Editing a nanobody against a Moorena methyltransferase domain protein

The target was a methyltransferase domain protein from Moorena: MVVFKDQGHQVIGLDATPAFVKMAQQVSGCEVWQQSFLNLKLPPKSFDGIFANASLIHIPRAAMVRVLKDLKRSLVSNGAIVMSMIRGDHEGYSVRPTGYRYVVGWEYQSLARCVEQAGFEIFDHYYRPPGLPCEQQCWLVIVALNRVQY

The starting nanobody, numbered sequentially along its chain, was: QVQLVESGGGPVEAGGSLRLSCAASGRTFDIVDMAWFRQAPGKEREFLSVLLWFFGITSIADSVKGRFTMSRDPAKITVYLQMNGLKPEDTAVYYCAARTRKSSGPFKDPNAYADWGQGTQVTVSS

Predicted complex (target, then binder):
């Protein structure tokens, strides 16, 4: 689920799956919209932050810059996105507990290029879960800002 | 406008610790991040750390990483700078600054910050 938040005002979640939309509404207590990430229709400059926890892992690498640009347009100036992605260099269909899914792994350098191409400023990156050897941390997190140029 | 008030500075012996505070008031809902800078005599303002207000996520300058940490209290709209292992080279005026949705420029550039506190002096004796 992607969570869109402003500072104490409107919090809107985004998920492509009806069942996850309902579950996300129950867990978060906020409004959740159902939209495809490949065809986003988000209001411009409306959100201070976007939290995409494992929500973008099904987007093909070829579409990632376009999706990130769509998300960026919905952020206010200097708003932030936090995205968690599976680490790796794979892209394709795999068998998962939830079924046969198209999944994309990312290494930091390749995802950072997409994030910068979309017009974000990279704030930081780190790996999860904490407390494990680096090779056992299978999540890559990038924090990026919708920076306004001088 | 956002008003920023720093506190917690003062004299400290080398190796000691201080915790600086910066309380924000006024139009605080416009804040997107808050930062600490310092300025030693005859030097430019130096970026130390920034906190993304929304997520509470921080970044800290390499020169002080491992010694300084930044945190917040969202209920008090206050950020903190915990400074450990202080050295005479840390002697400076320490400033709190804020960027809003209207601010321009990168987060490490002091010119990107519209609102500044008056500063608090930290003096580290040998």
């Amino acid at each position: 689920m992607v969570v869109f938040k402003d500072q104490g005002h409107q919090v809107i979640g985004l998920d492509a799956t009806p069942a996850f939309v309902k579950m996300a509404q129950q867990v978060s207590g906020c409004e959740v919209w159902q939209q495809s990430f490949l065809n986003l229709k988000l209001p411009p400059k409306s959100f201070d932050g976007i939290f995409a926890n494992a929500s973008l892992i099904h987007i093909p690498r070829a579409a990632m810059v376009r999706v990130l640009k769509d998300l960026k347009r919905s952020l206010v100036s200097n708003g932030a996105i936090v995205m968690s992605m599976i680490r790796g260099d794979h892209e394709g269909y795999s068998v998962r507990p939830t079924g046969y899914r198209y999944v994309v792994g990312w290494e930091y350098q390749s995802l950072a290029r997409c994030v910068e191409q979309a017009g974000f400023e990279i704030f930081d990156h780190y790996y999860r879960p904490p407390g494990l050897p680096c090779e056992q941390q299978c999540w890559l997190v990038i924090v990026a800002l919708n920076r306004v140029q001088y | 406008q956002v008003q920023l008030v720093e506190s917690g500075g003062g004299p400290v012996e080398a190796g000691g610790s201080l915790r600086l505070s910066c309380a924000a008031s006024g139009r605080t809902f416009d804040i997107v991040d808050m930062a600490w800078f310092r300025q030693a005599p005859g030097k430019e303002r130096e970026f130390l750390s920034v906190l993304l207000w929304f997520f509470g996520i921080t970044s800290i300058a390499d020169s002080v990483k491992g010694r300084f940490t930044m945190s917040r209290d969202p209920a008090k709209i206050t950020v903190y700078l915990q400074m450990n292992g202080l050295k005479p080279e840390d002697t400076a005026v320490y400033y709190c600054a804020a960027r809003t949705r209207k601010s321009s420029g990168p987060f490490k550039d002091p010119n990107a910050y519209a609102d500044w506190g008056q500063g608090t002096q930290v003096t580290v004796s040998s």

All structures and binding effects described here were predicted by computer, and none was measured in a laboratory.

The F54R/F107M mutant, set against the starting design as incumbent, was predicted to be an equivalent binder and was not kept. In CDR2, Arg54 replaced packing on target Asp6 and Asp48 with a salt bridge to Asp48 and contacts with His9. In CDR3, Met107 kept target Glu121 and Phe123 but lost Leu145. The pose shifted, and gains and losses may have cancelled.

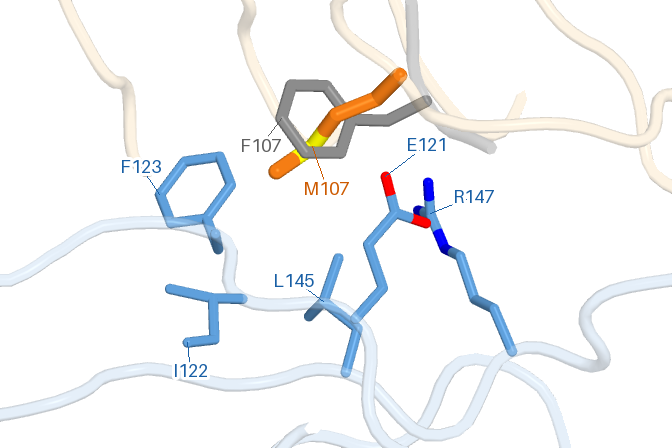
F107M is shown near target Glu121, Phe123 and Leu145, with the old side chain gray, the new one orange and target residues blue. The close-ups each come from a single predicted structure, whose polar contacts are dashed; the discussion ignores those that don't recur across predictions.

Carrying L52Y and S104G, the binder formed a far weaker predicted interaction than the incumbent did. Leu52 in CDR2 had rested on target Phe123 and Leu145, and Ser104 in CDR3 on Val148 and Tyr150. The mutant could not be placed reliably. Tyrosine may have crowded a hydrophobic site, or glycine loosened the loop.

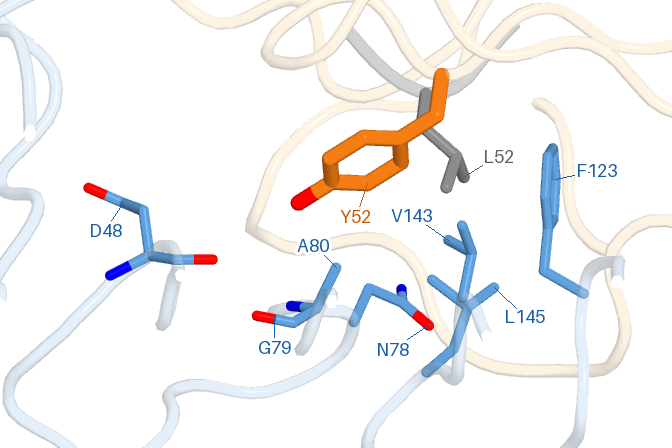
L52Y is shown near target Ala80, Phe123 and Leu145.

When S59G, R101E, S103L and F107N were introduced, the computed verdict was severe impairment. No dependable pose emerged. Binder Ser59 and Phe107 had both lain against target Phe123, Ser103 had a backbone hydrogen bond to Asn78, and Arg101 had paired with Asp48. Reversing that charge and removing an aromatic ring were plausible, though unseparated, causes.

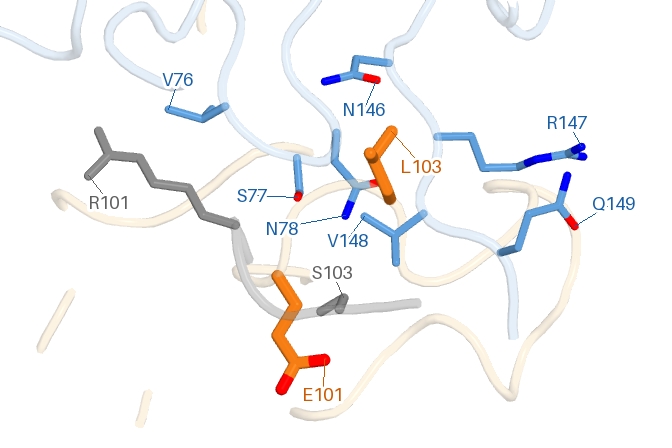
R101E and S103L, overlaid on the earlier pose, are shown near target Val76, Asn78 and Arg147.

With I57F, predicted binding was essentially unaffected, and the incumbent stayed. Ile57 in CDR2 had touched target Phe123 and Val143, and the ring reached Val82 and Tyr126 as well. There was apparently room for a larger hydrophobic group, but no reward for it.

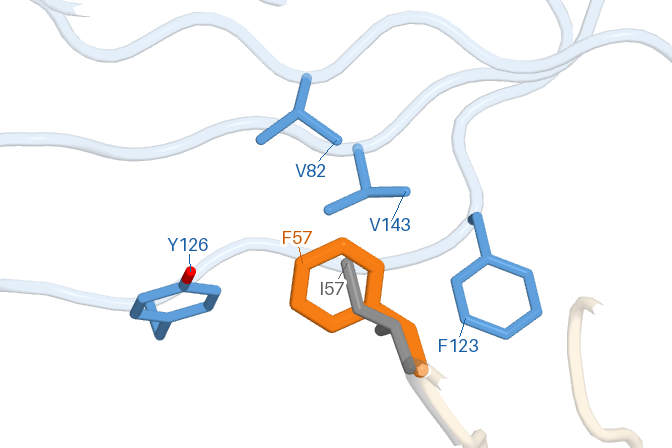
I57F is shown with target Val82, Phe123, Tyr126 and Val143.

The L52Y/F55L/I57T/N111G mutant was classified by prediction as strongly affinity-reducing. Its placement was uncertain. The edits altered three hydrophobic CDR2 contacts, including that of Phe55 with target Gly49, Ala80 and Val82, whereas binder Asn111 had made no steady contact. L52Y had now appeared in two large losses, which cast suspicion on it without isolating it.

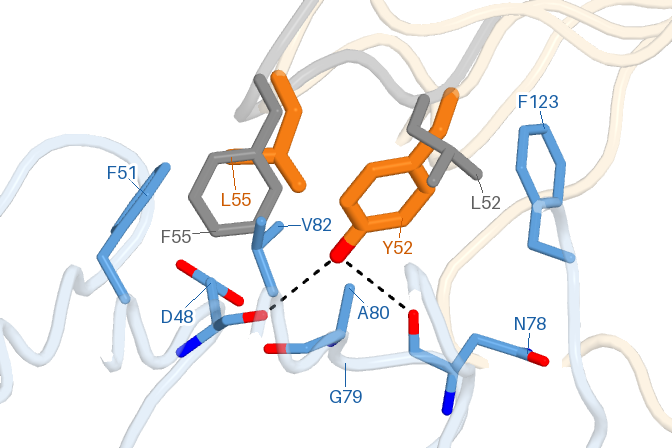
L52Y and F55L are shown near target Ala80, Val82 and Phe123.

The V32L mutant seemed, in the prediction, to bind about as strongly as the incumbent and was set aside. The longer CDR1 side chain kept target Asn78 and reached Asp48. Laying more hydrocarbon against these polar residues probably offered little.

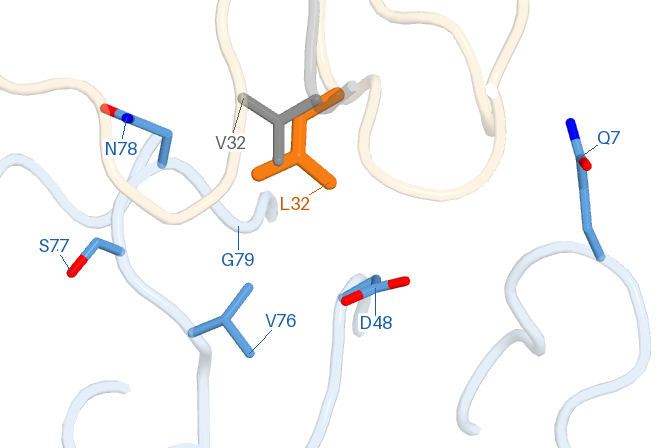
V32L is shown near target Asp48 and Asn78.

Set against the incumbent, P106M gave an equivalent predicted binder and was not adopted. This CDR3 position traded packing on target Tyr150 for Glu121 and Arg147, while binder Ile57 lost its contacts with Phe123 and Val143. The exchange appeared even.

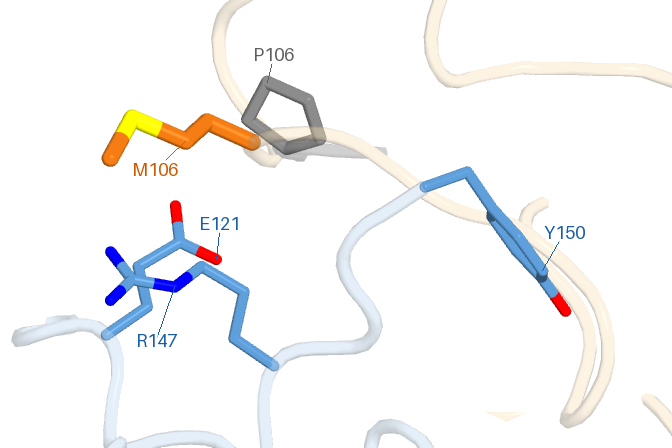
P106M is shown with target Glu121, Arg147 and Tyr150.

With S103H, G105A, P106F and F107I, the modelled interaction was much weaker than the incumbent's. This CDR3 stretch had bonded to target Asn78 and covered Tyr150, Glu121, Phe123 and Leu145. Replacing glycine and proline together may have reshaped the loop, and isoleucine may have fitted poorly in place of the ring, but no trustworthy pose was available to tell.

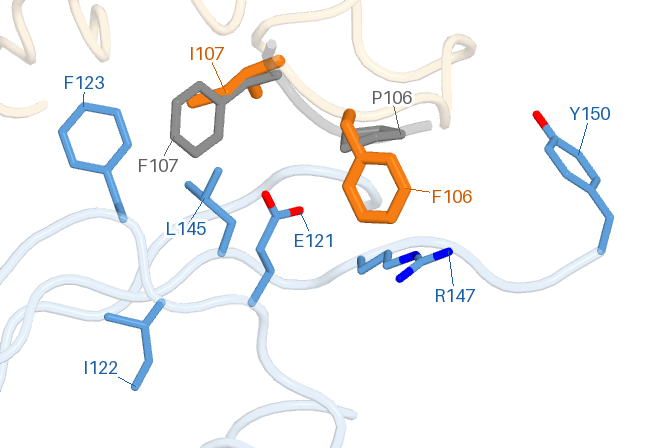
F107I and P106F are shown near target Glu121, Phe123, Leu145 and Tyr150.

When D33E, L52I, T58A and P106R were introduced, the predicted verdict was improvement, and this mutant became the incumbent. Ile52 added target Ala80 to its contacts with Phe123 and Leu145, and Arg106 left Tyr150 for a salt bridge with Glu121. Binder Glu33 and Ala58 only grazed the target, while Ser59 gained a hydrogen bond to target Asp124. Closer packing and new polar pairs may both have helped, but no edit could be credited alone.

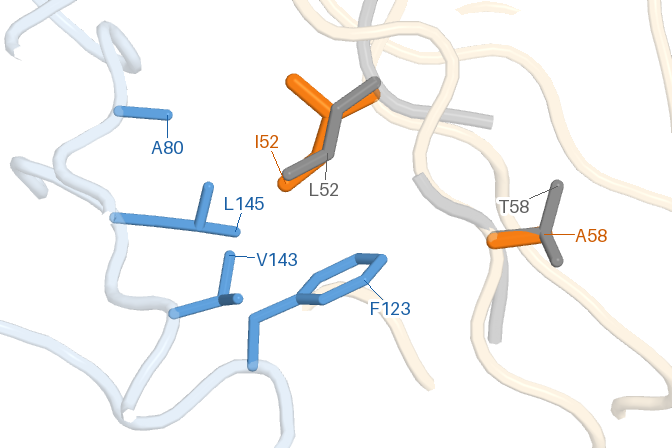
L52I and T58A are shown near target Ala80, Phe123, Val143 and Leu145.

With V50A, computed binding improved, and the edit was carried forward. Alanine at this CDR2 position still touched target Phe123, and binder Ser59 gained a hydrogen bond to that residue's backbone. The smaller side chain probably let the surfaces settle closer together.

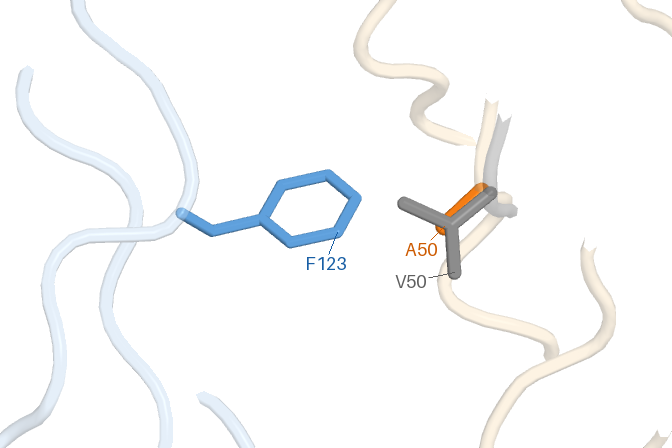
V50A is shown beside target Phe123.

The S59D mutant was classed as affinity-reducing in the model and was dropped. Binder Ser59 had hydrogen-bonded to target Asp124 and the Phe123 backbone. Aspartate lost both bonds and brought a negative charge close to Asp124, so the position seemed to need an uncharged hydrogen-bond donor.

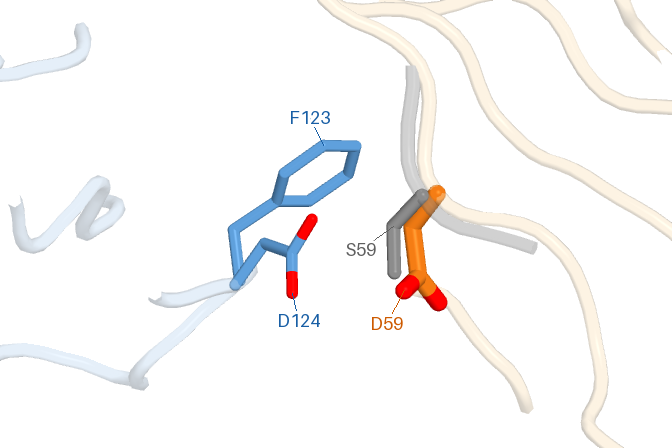
S59D is shown with target Phe123 and Asp124.

The R106P reversion appeared to match the incumbent in predicted binding, and arginine was retained. In the incumbent, Arg106 lay against target Glu121 but also near the like-charged Arg147, whereas proline returned to Tyr150. Attraction and repulsion may have offset each other, and Arg106 was unlikely to explain the earlier gain by itself.

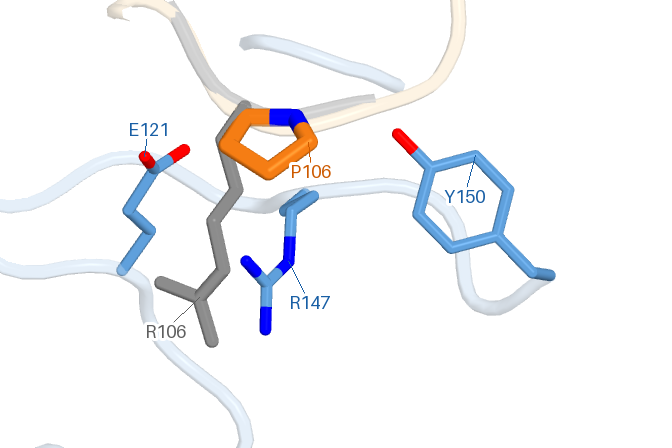
R106P is shown with target Glu121, Arg147 and Tyr150.

The T100W/F107Y mutant, set against the incumbent, was a weaker predicted binder. In CDR3, Trp100 preserved the backbone bond to target Asn78. Tyr107 kept the phenylalanine's contacts and added a hydrogen bond to the target's Phe123 backbone, but binder Ser59 lost its bond to Asp124. The hydroxyl may have disturbed that neighborhood, although the bulky tryptophan could also have been responsible.

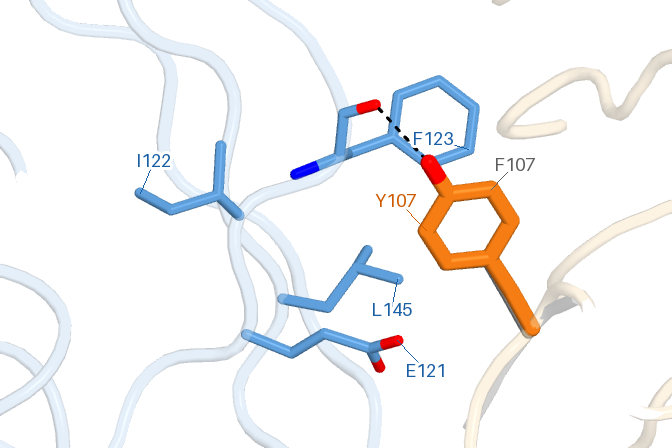
F107Y is shown with target Glu121, Ile122, Phe123 and Leu145.

Carrying S104T, the binder formed a modelled interaction that matched the incumbent's, so serine stayed. Threonine kept the contact with target Val148 and gave up Tyr150, suggesting that this contact with the target's tail mattered little.

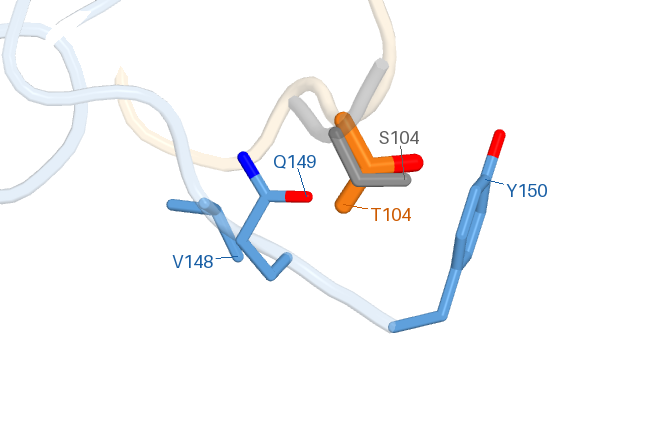
S104T is shown near target Val148, Gln149 and Tyr150.

When F54I and R99Y were introduced, the computed verdict was improvement, and the mutant replaced the incumbent. Ile54 kept target Asp48 but exchanged Asp6 and Gly49 for His9 and Val11. In CDR3, Tyr99 gave up the arginine's hydrogen bond to target Asn78 and instead packed on and hydrogen-bonded to Arg147. In CDR1, Glu33 gained a salt bridge to Arg147, and Phe29 met target Gly8 and His9. Removing a positive charge may have made Arg147 easier to approach, though neither edit was tested alone.

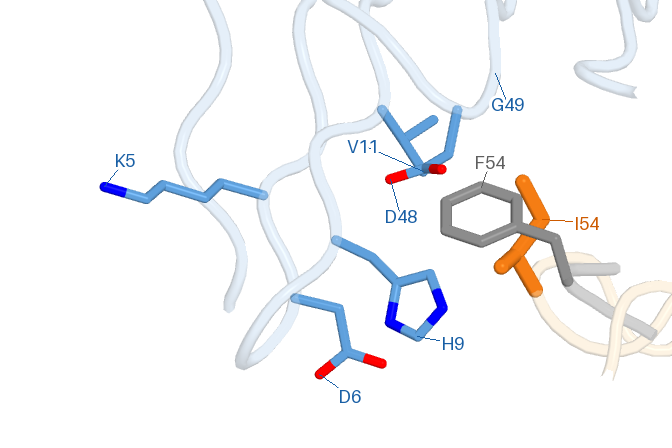
F54I is shown near target Asp6, His9, Val11 and Asp48.

With A58S, S103P, S104Y and G105R, predicted binding suffered, and the incumbent stood. Tyr104 packed on target Tyr150, but Ser58 and Arg105 made only glancing contact. Proline, which has no backbone NH, lost the bond from position 103 to target Asn78, and binder Arg101 lost its backbone bond there too. A new bond from Tyr99 to Asn78 apparently did not compensate.

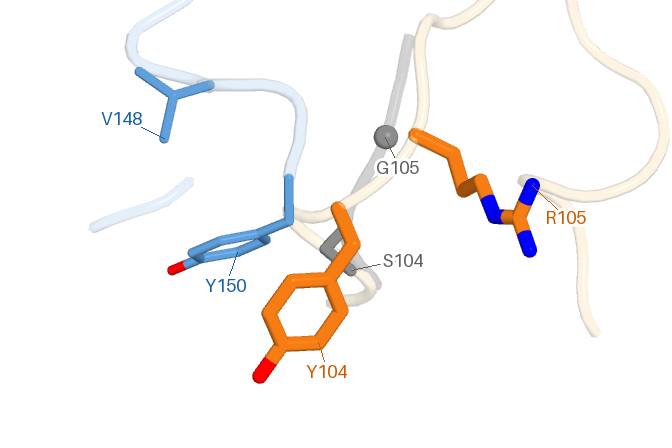
S104Y and G105R are shown near target Val148 and Tyr150.

The best design carried D33E, V50A, L52I, F54I, T58A, R99Y and P106R. It was predicted to bind far better than the start, with a confidently modelled interface, and its sequence was: QVQLVESGGGPVEAGGSLRLSCAASGRTFDIVEMAWFRQAPGKEREFLSALIWIFGIASIADSVKGRFTMSRDPAKITVYLQMNGLKPEDTAVYYCAAYTRKSSGRFKDPNAYADWGQGTQVTVSS

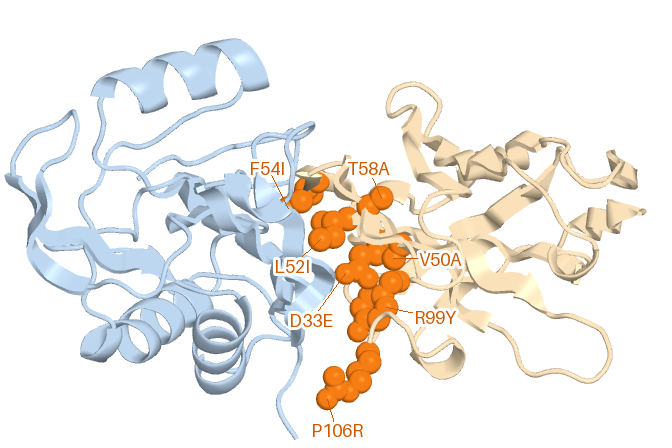
The final complex is shown with the target pale blue, the binder pale orange and the side chains that differ from the start as orange spheres.

The predictions favored hydrophobic cover for the target's strand residues Ala80, Val82, Phe123, Val143 and Leu145, supplied by binder Ile52, Phe55, Ile57 and Phe107, with a small alanine at 50. Around this core, they favored serine at binder position 59 to bond with target Asp124 and the Phe123 backbone. The best design also paired Arg101 with target Asp48, Glu33 and Tyr99 with Arg147, and Ile54 with His9 and Val11, while the backbone at 101 and 103 held Asn78. Binder positions 32, 57, 104 and 106 tolerated the single substitutions tried, without gain.

The clearest thing to avoid was a negative charge at 59. Tyrosine at 52, glutamate at 101, proline at 103, and asparagine, isoleucine or tyrosine at 107 also accompanied predicted losses, but only alongside other edits, so they remained suspects rather than established causes.